Designing a minibinder against ribosomal protein uL13

The starting design is a 74-residue minibinder that lays its first helix against large ribosomal subunit protein uL13 from Methanococcus maripaludis, with its loops reaching over the surrounding surface. Every structure and every change in binding described here comes from computation, not from experiment.

Target: MVVVNAENAVVGRLASYVAKLALSGEEITVVNAEKAIMTGNKEYIFQKYVQLRTRKSISNPKKMGPKYPRRPDDIVRRVIRGMLPYKKPRGVEAFKKIKIEVGVPEGVSIDINLGSAPNTIKYVTVGELSQFLGAKF

Starting design: EEVLTLEEAFAVPTQYAALYILALTAGVIDDEDEDDEFHFDFENFEPGGDFTIRMPNLFDDDDEPEERRFRIKQ

On the binder's helix, Tyr20, Ile21 and Thr25 cover a nonpolar patch that includes the target's Ile75, Val79 and Leu133. Binder Phe40 and Phe42 lie against target Met83, while binder Ala26 and Phe59 meet target Leu52. Acidic loop residues pair with the target's arginines and lysines. Each design below is made from, and compared with, the best design so far.

1. What happens with F40E, E46D and D60E? They are predicted to destabilize the complex greatly, and no reliable pose emerges. Binder Phe40 had covered target Met83 and shared a backbone hydrogen bond with target Gly82, whereas the other two positions made little or no contact. Putting a charge in place of that ring is a plausible cause, though it is not tested alone. The starting design stays.

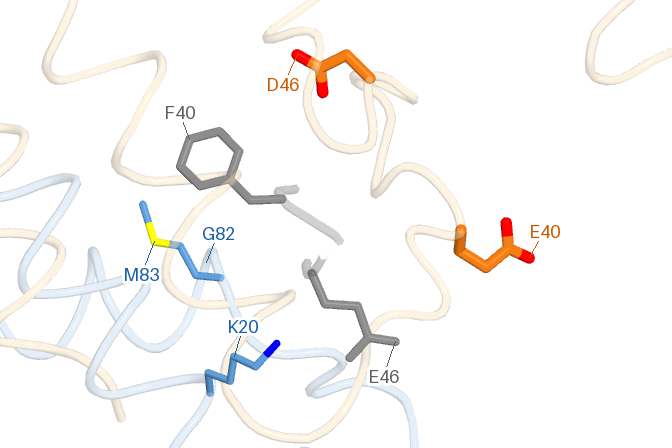
F40E and E46D, laid onto the earlier pose, with target Lys20, Gly82 and Met83; old side chains are gray, new ones orange and target residues blue. Only one of the repeated predictions is pictured each time, with dashes for its possible hydrogen bonds; some don't hold up in repeat predictions, and the text doesn't count them.

2. How does the binder take two tryptophans, D30W and D60W? Again the mutations are predicted to destabilize the complex greatly, and they are dropped. Binder Asp30 had rested on target Lys63, and binder Asp60 had grazed target Arg55. Bulky rings may suit these basic surroundings poorly, but without a trustworthy pose that remains a guess.

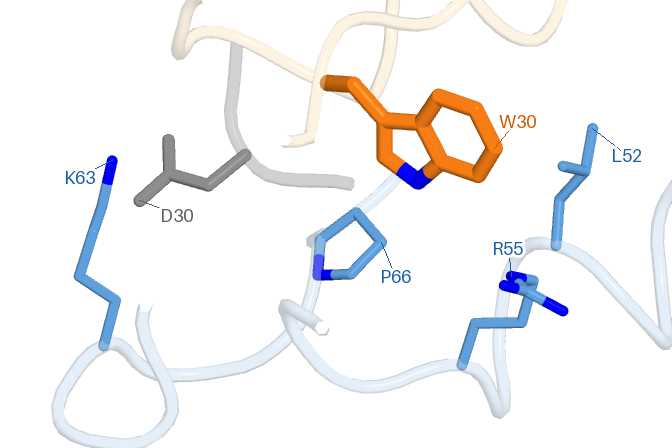
D30W with target Leu52, Arg55, Lys63 and Pro66.

3. What do F10Y, P13L, A18Q and I29V do together? They are predicted to stabilize the complex, and all are carried forward. The binder's Tyr10 settles against target Arg13, which the phenylalanine only brushed. Position 13 trades target Gly12 for Met83, and leucine generally suits a helix better than proline. Where alanine made no lasting contact, binder Gln18 reaches target Met38 and hydrogen bonds to target Thr39. Binder position 29 stays out of contact. Any of several gains could be responsible.

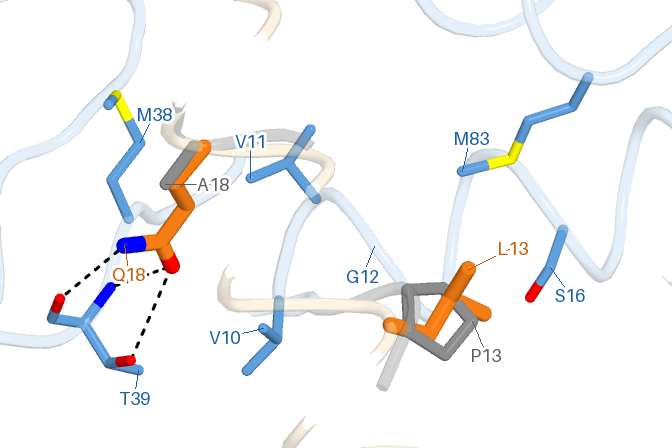
A18Q and P13L with target residues including Gly12, Met38, Thr39 and Met83.

4. What about I21F and L24D? This pair is predicted to destabilize the complex and is set aside. Binder Phe21 keeps the target's Met38 and Ile75 but exchanges Val11 and Val79 for Arg70 and Leu129. Binder Asp24 forms salt bridges with target Arg70 and Arg78, yet gives up the leucine's contact with target Pro69. Binder Tyr20 also leaves target Val79. The new charge pairs apparently cannot repay the disturbed nonpolar packing.

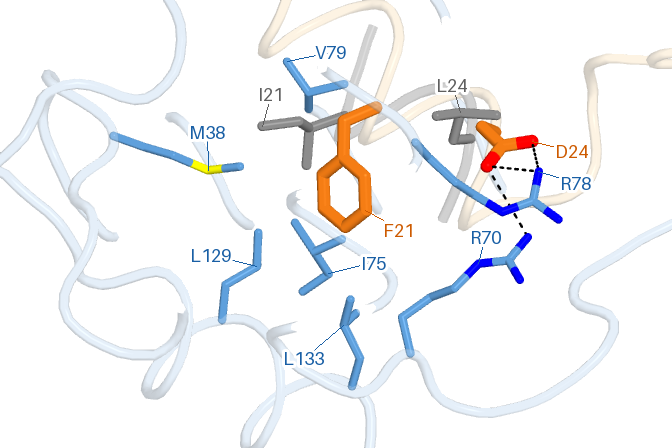
I21F and L24D with target residues including Arg70, Ile75, Arg78 and Val79.

5. Do V28Q and E32W make a difference? They are predicted to leave stability about the same, so neither is kept. Binder Gln28 touches target Leu52 as valine did and adds a hydrogen bond to its backbone. Binder Trp32 finds no steady partner, where glutamate had skimmed target Arg81. An extra hydrogen bond need not bring a net gain.

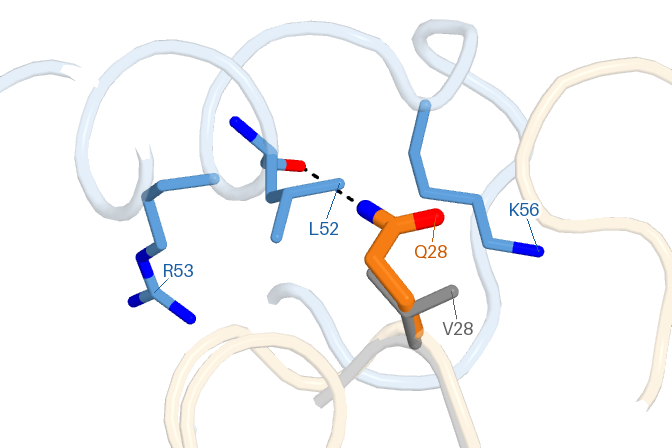
V28Q with target Leu52, Arg53 and Lys56.

6. Where do A26M, E34K and D36E lead? They are predicted to destabilize the complex, and the best design so far stands. Binder Met26 meets the same target residues as alanine, Tyr49, Leu52 and Arg53, while neighbouring binder Thr25 and Val28 lose contacts. Binder Lys34 brings a positive charge near target Lys87, and position 36 remains free. Local rearrangement or charge repulsion could explain the result.

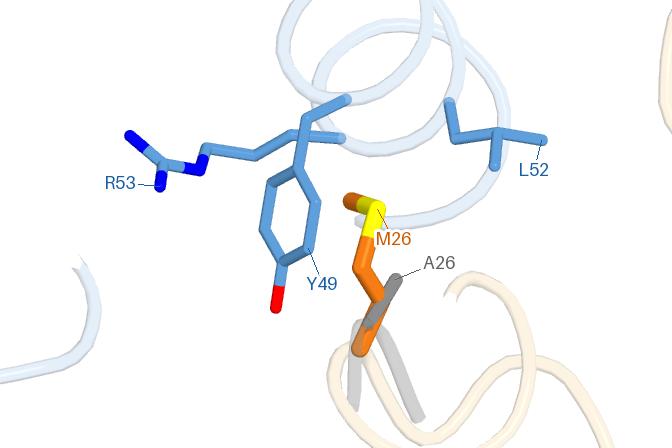
A26M with target Tyr49, Leu52 and Arg53.

7. What follows from T14D and F42W? The design is predicted to stabilize the complex and becomes the best so far. Binder Asp14 keeps threonine's contact with target Val10 and adds a salt bridge to target Arg13, which binder Glu7 releases. Binder Trp42 extends beyond the target's Ser16 and Met83 to Ala19, Lys20 and Leu23, and hydrogen bonds to the Met83 backbone. Tryptophan's broad ring and NH group seem well matched here, although the two mutations cannot be separated.

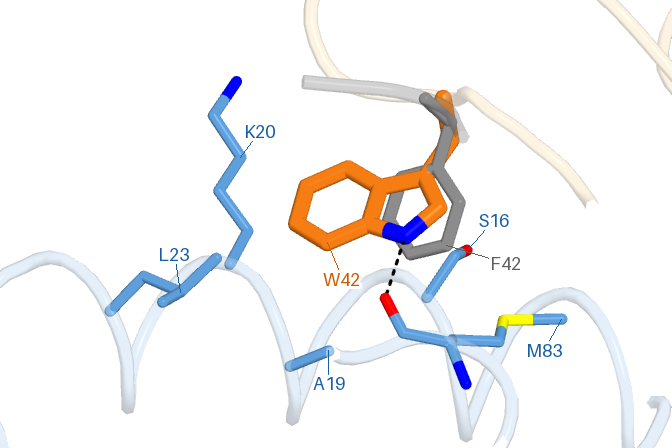
F42W with target Ser16, Ala19, Lys20, Leu23 and Met83.

8. How do E37I and D50S fare? They too are predicted to stabilize the complex, and both are retained. Neither binder position had a steady contact just beforehand. Now Ile37 touches target Ile58, while Ser50 remains unengaged. Elsewhere, binder Tyr20 hydrogen bonds to the backbone of target Arg78, and binder Asp33 to target Ser59. The benefit may come from the nonpolar contact or from a resettled loop.

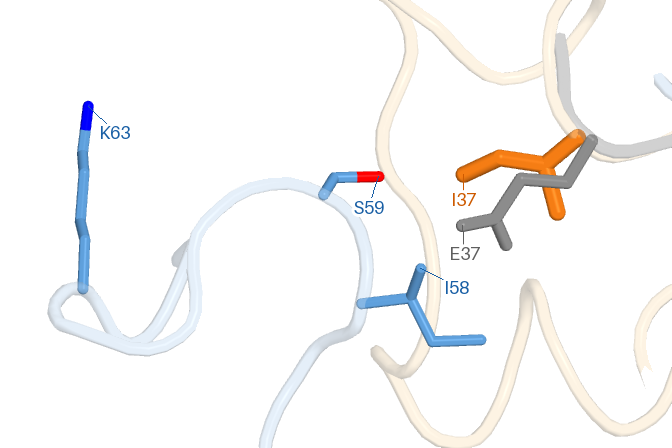
E37I with target Ile58, Ser59 and Lys63.

9. What comes of D31E and D33N? Predicted stability hardly moves, and the mutations are not adopted. Binder Glu31 keeps the salt bridge to target Arg81 but loses the one to Arg78, and binder Asn33 lets go of target Ser59. Meanwhile binder Asp61 pairs with target Arg55. These loops seem able to swap partners at little cost.

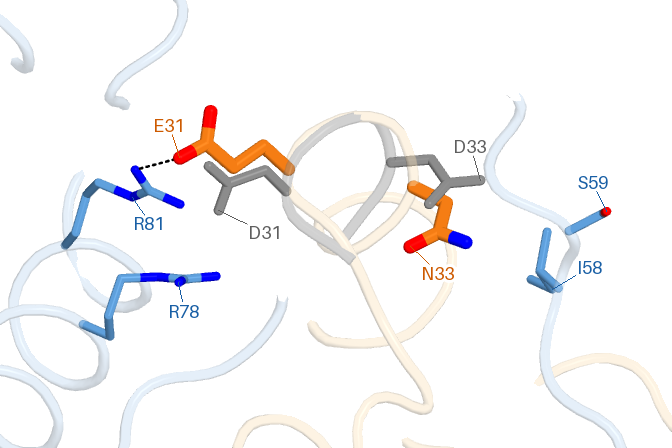
D31E and D33N with target Ile58, Ser59, Arg78 and Arg81.

10. And D33E with D60V? The complex is predicted to be about as stable as before, so the best design so far remains. Binder Glu33 moves from target Ser59 to Asn60, and the previously free position 60 just grazes target Arg55. The hydrogen bond to target Ser59 again looks dispensable, and binder position 60 apparently needs no charge.

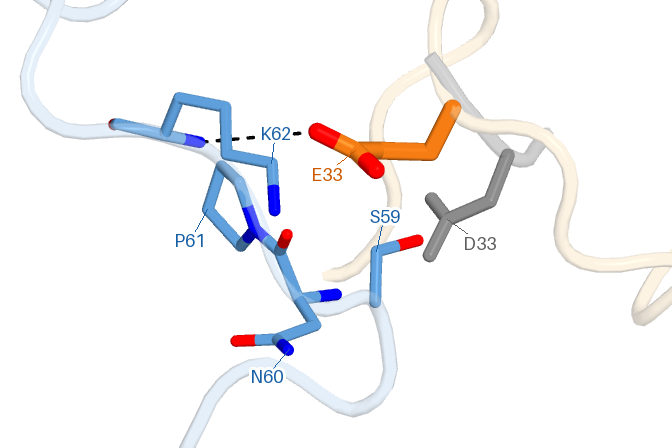
D33E with target Ser59, Asn60, Pro61 and Lys62.

11. What is the effect of three glutamates, A11E, Q15E and D62E? They are predicted neither to stabilize nor to destabilize the complex appreciably, and are left behind. None of these binder positions had a steady contact, and afterwards only Glu11 brushes target Arg13. Negative charge without a close partner seems to add little.

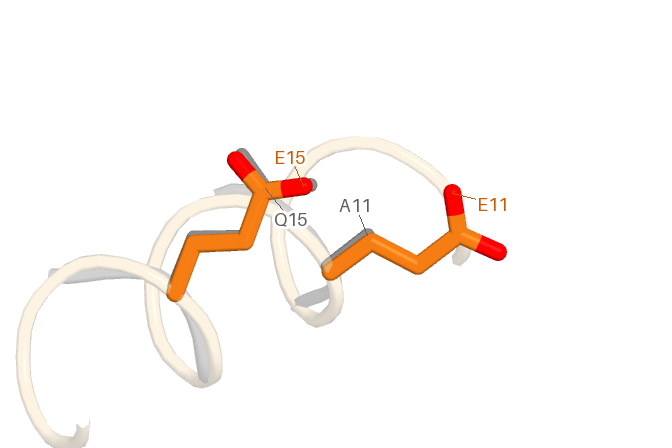
A11E and Q15E, with no target residue near enough to be drawn.

12. How does the complex respond to Y10D and F59G? The pair is predicted to destabilize it and is discarded. Binder Asp10 scarcely reaches target Arg13, on which tyrosine had rested. Binder Gly59 has no side chain to replace the ring that covered target Lys48, Gln51 and Leu52. Both mutations remove aromatic packing, which probably accounts for the loss.

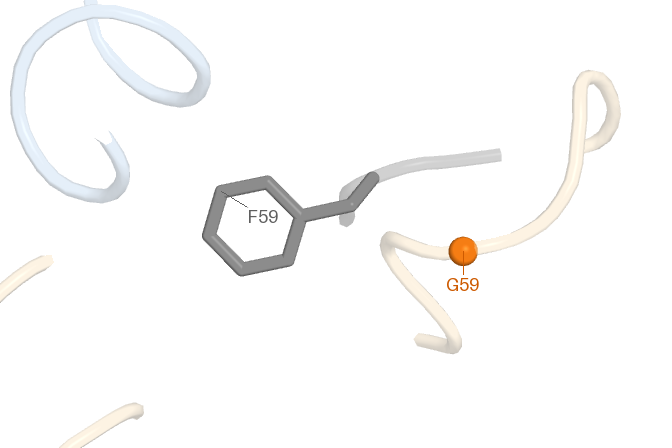
F59G, with the old binder laid onto the new pose and no target residue near enough to be drawn.

13. What do A26K, D30S and F59W bring? They are predicted to destabilize the complex greatly, and none is kept. The binder shifts, with Lys26 hydrogen bonding to the backbone of target Tyr49, Val50 and Leu52. Binder Ser30 loses aspartate's contact with target Ser59, and binder Trp59 keeps target Gln51 and Leu52 but not Lys48. A lysine beside target Arg53 may be unfavorable, though all three mutations are suspects.

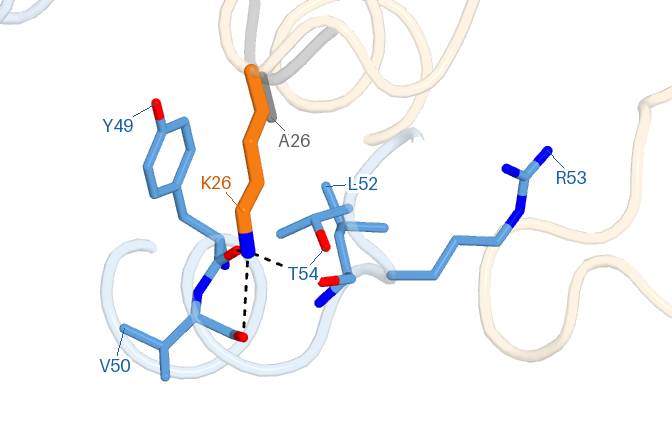
A26K with target Tyr49, Val50, Leu52, Arg53 and Thr54.

14. What should we expect from A26E, D62E and K73R? They are predicted to stabilize the complex, giving a new best design so far. Binder Glu26 keeps alanine's contacts with target Tyr49 and Leu52 and adds a salt bridge to target Arg53. Binder Leu22 also gains target Tyr49 and Leu52. Binder positions 62 and 73 stay out of contact, so the charge pair is the likeliest explanation, though it is not isolated.

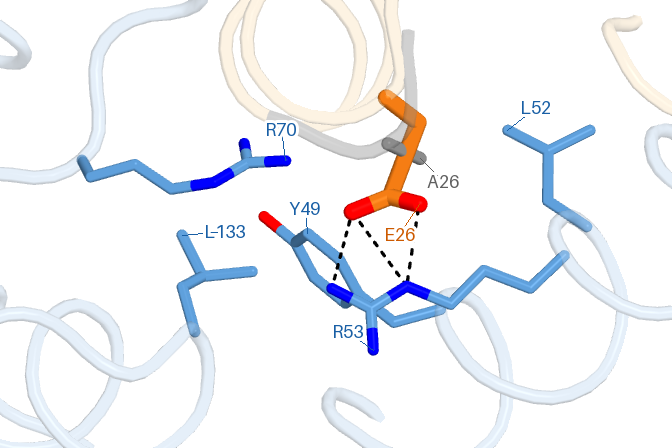
A26E with target Tyr49, Leu52, Arg53, Arg70 and Leu133.

15. How do A17R and L58I play out? The prediction is that they destabilize the complex greatly, so both are dropped. Binder Ala17 had only brushed target Val11 and Gly12. Arginine there meets target Val79, the pose shifts, and binder Leu13 and Asp14 lose their packing and salt bridge, respectively, with target Arg13. Binder Ile58 preserves the backbone hydrogen bond to target Arg55 and adds contact with target Leu52. This suggests that the long, charged arginine is the poorer fit.

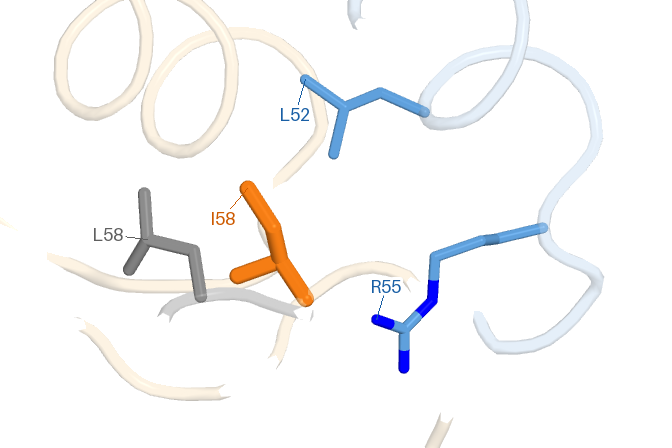
L58I with target Leu52 and Arg55.

16. What changes with T25D and E34D? These mutations are predicted to destabilize the complex greatly and are not carried forward. The binder moves, and Asp25 loses threonine's contacts with target Pro69 and Ile75, along with a backbone hydrogen bond to target Arg70. The shorter binder Asp34 no longer pairs with target Arg78 and Arg81. A charge against a nonpolar patch and the missing salt bridges may both contribute.

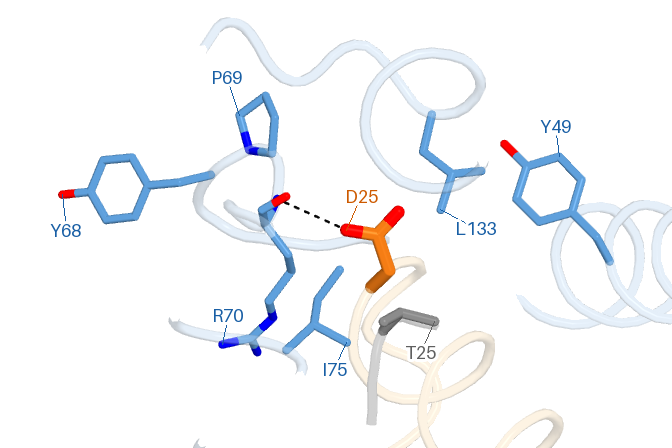
T25D with target residues including Pro69, Arg70, Ile75 and Leu133.

17. What results from Q18E, E26L, L58P and F59I? Together they are predicted to destabilize the complex greatly, leaving the best design so far in place. Binder Glu18 keeps glutamine's contacts and adds a hydrogen bond to the backbone of target Gly40. However, binder Leu26 retains only target Tyr49, binder Pro58 loses the backbone hydrogen bond to target Arg55, and binder Ile59 disengages. Much of the contact around target Leu52 vanishes, which probably outweighs the new bond.

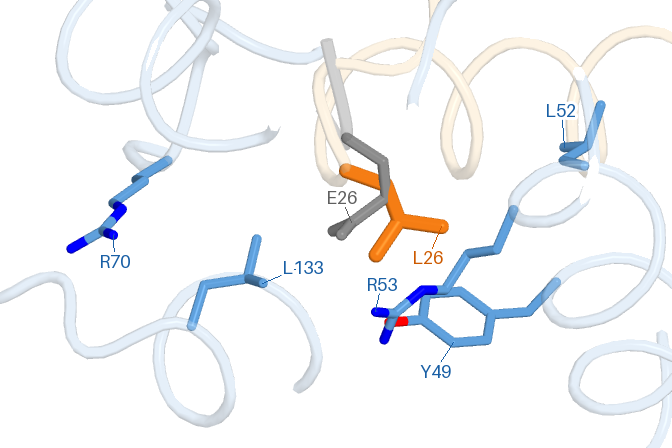
E26L with target Tyr49, Leu52, Arg53, Arg70 and Leu133.

18. What happens with E26A, W42P and F59G? This design is predicted to destabilize the complex greatly and is set aside. Binder Ala26 keeps its packing but cannot form a salt bridge with target Arg53. Binder Pro42 loses tryptophan's hold on target Leu23 and Met83, and binder Gly59 again leaves target Lys48, Gln51 and Leu52 behind. Three separate sites are stripped back, and their costs probably add up.

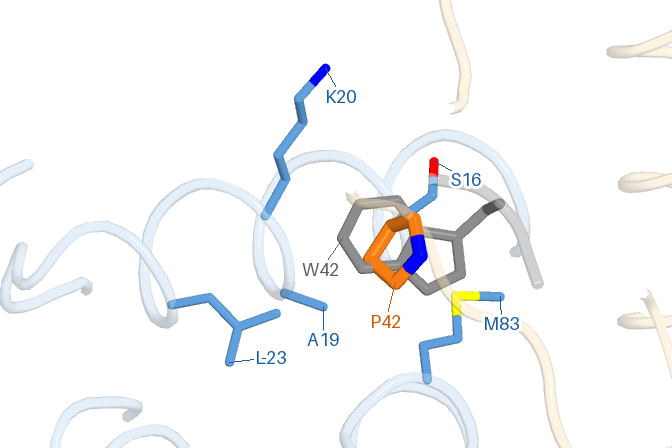
W42P with target Ser16, Ala19, Lys20, Leu23 and Met83.

The best design overall is design 14, which also carries the mutations of designs 3, 7 and 8. Its interface is modelled with confidence, and it is predicted to form a far more stable complex than the starting design.

Final design: EEVLTLEEAYAVLDQYAQLYILALTEGVVDDEDEDDIFHFDWENFEPGGSFTIRMPNLFDDEDEPEERRFRIRQ

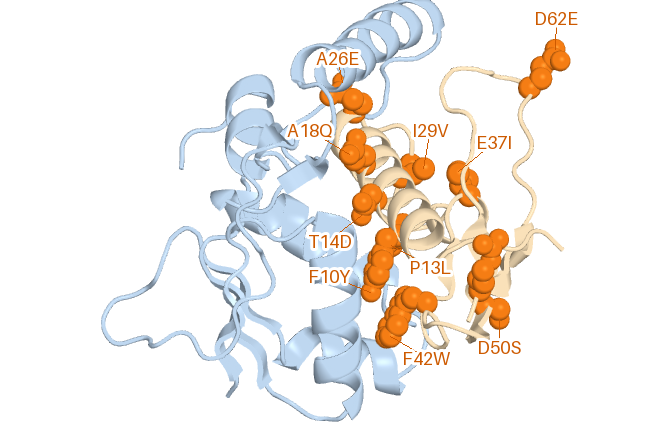
The whole final complex, with the target pale blue, the binder pale orange and side chains that differ from the start as orange spheres.

What does this target want from a binder? Because mutations always came in groups, each preference is an inference. The predictions favor a helix with uncharged side chains over the target's Pro69, Ile75 and Val79, supplied by binder Tyr20, Ile21, Leu24 and Thr25, with a small residue at binder position 17. On either side they favor aromatic rings: binder Trp42 against target Leu23 and Met83, and binder Phe59 against target Lys48, Gln51 and Leu52. Binder Tyr10, Leu13 and Gln18 extend the interface toward target Arg13 and Thr39.

They also favor acids placed within reach of particular arginines: binder Asp14 for target Arg13, binder Glu26 for target Arg53, and binder Asp31 and Glu34 for target Arg78 and Arg81. Acids without a partner appear to add little. The changes to avoid are new charges in the helix's nonpolar face, lysine at binder position 26 or 34, replacement of binder Asp30, and loss of the rings at binder positions 40, 42 and 59.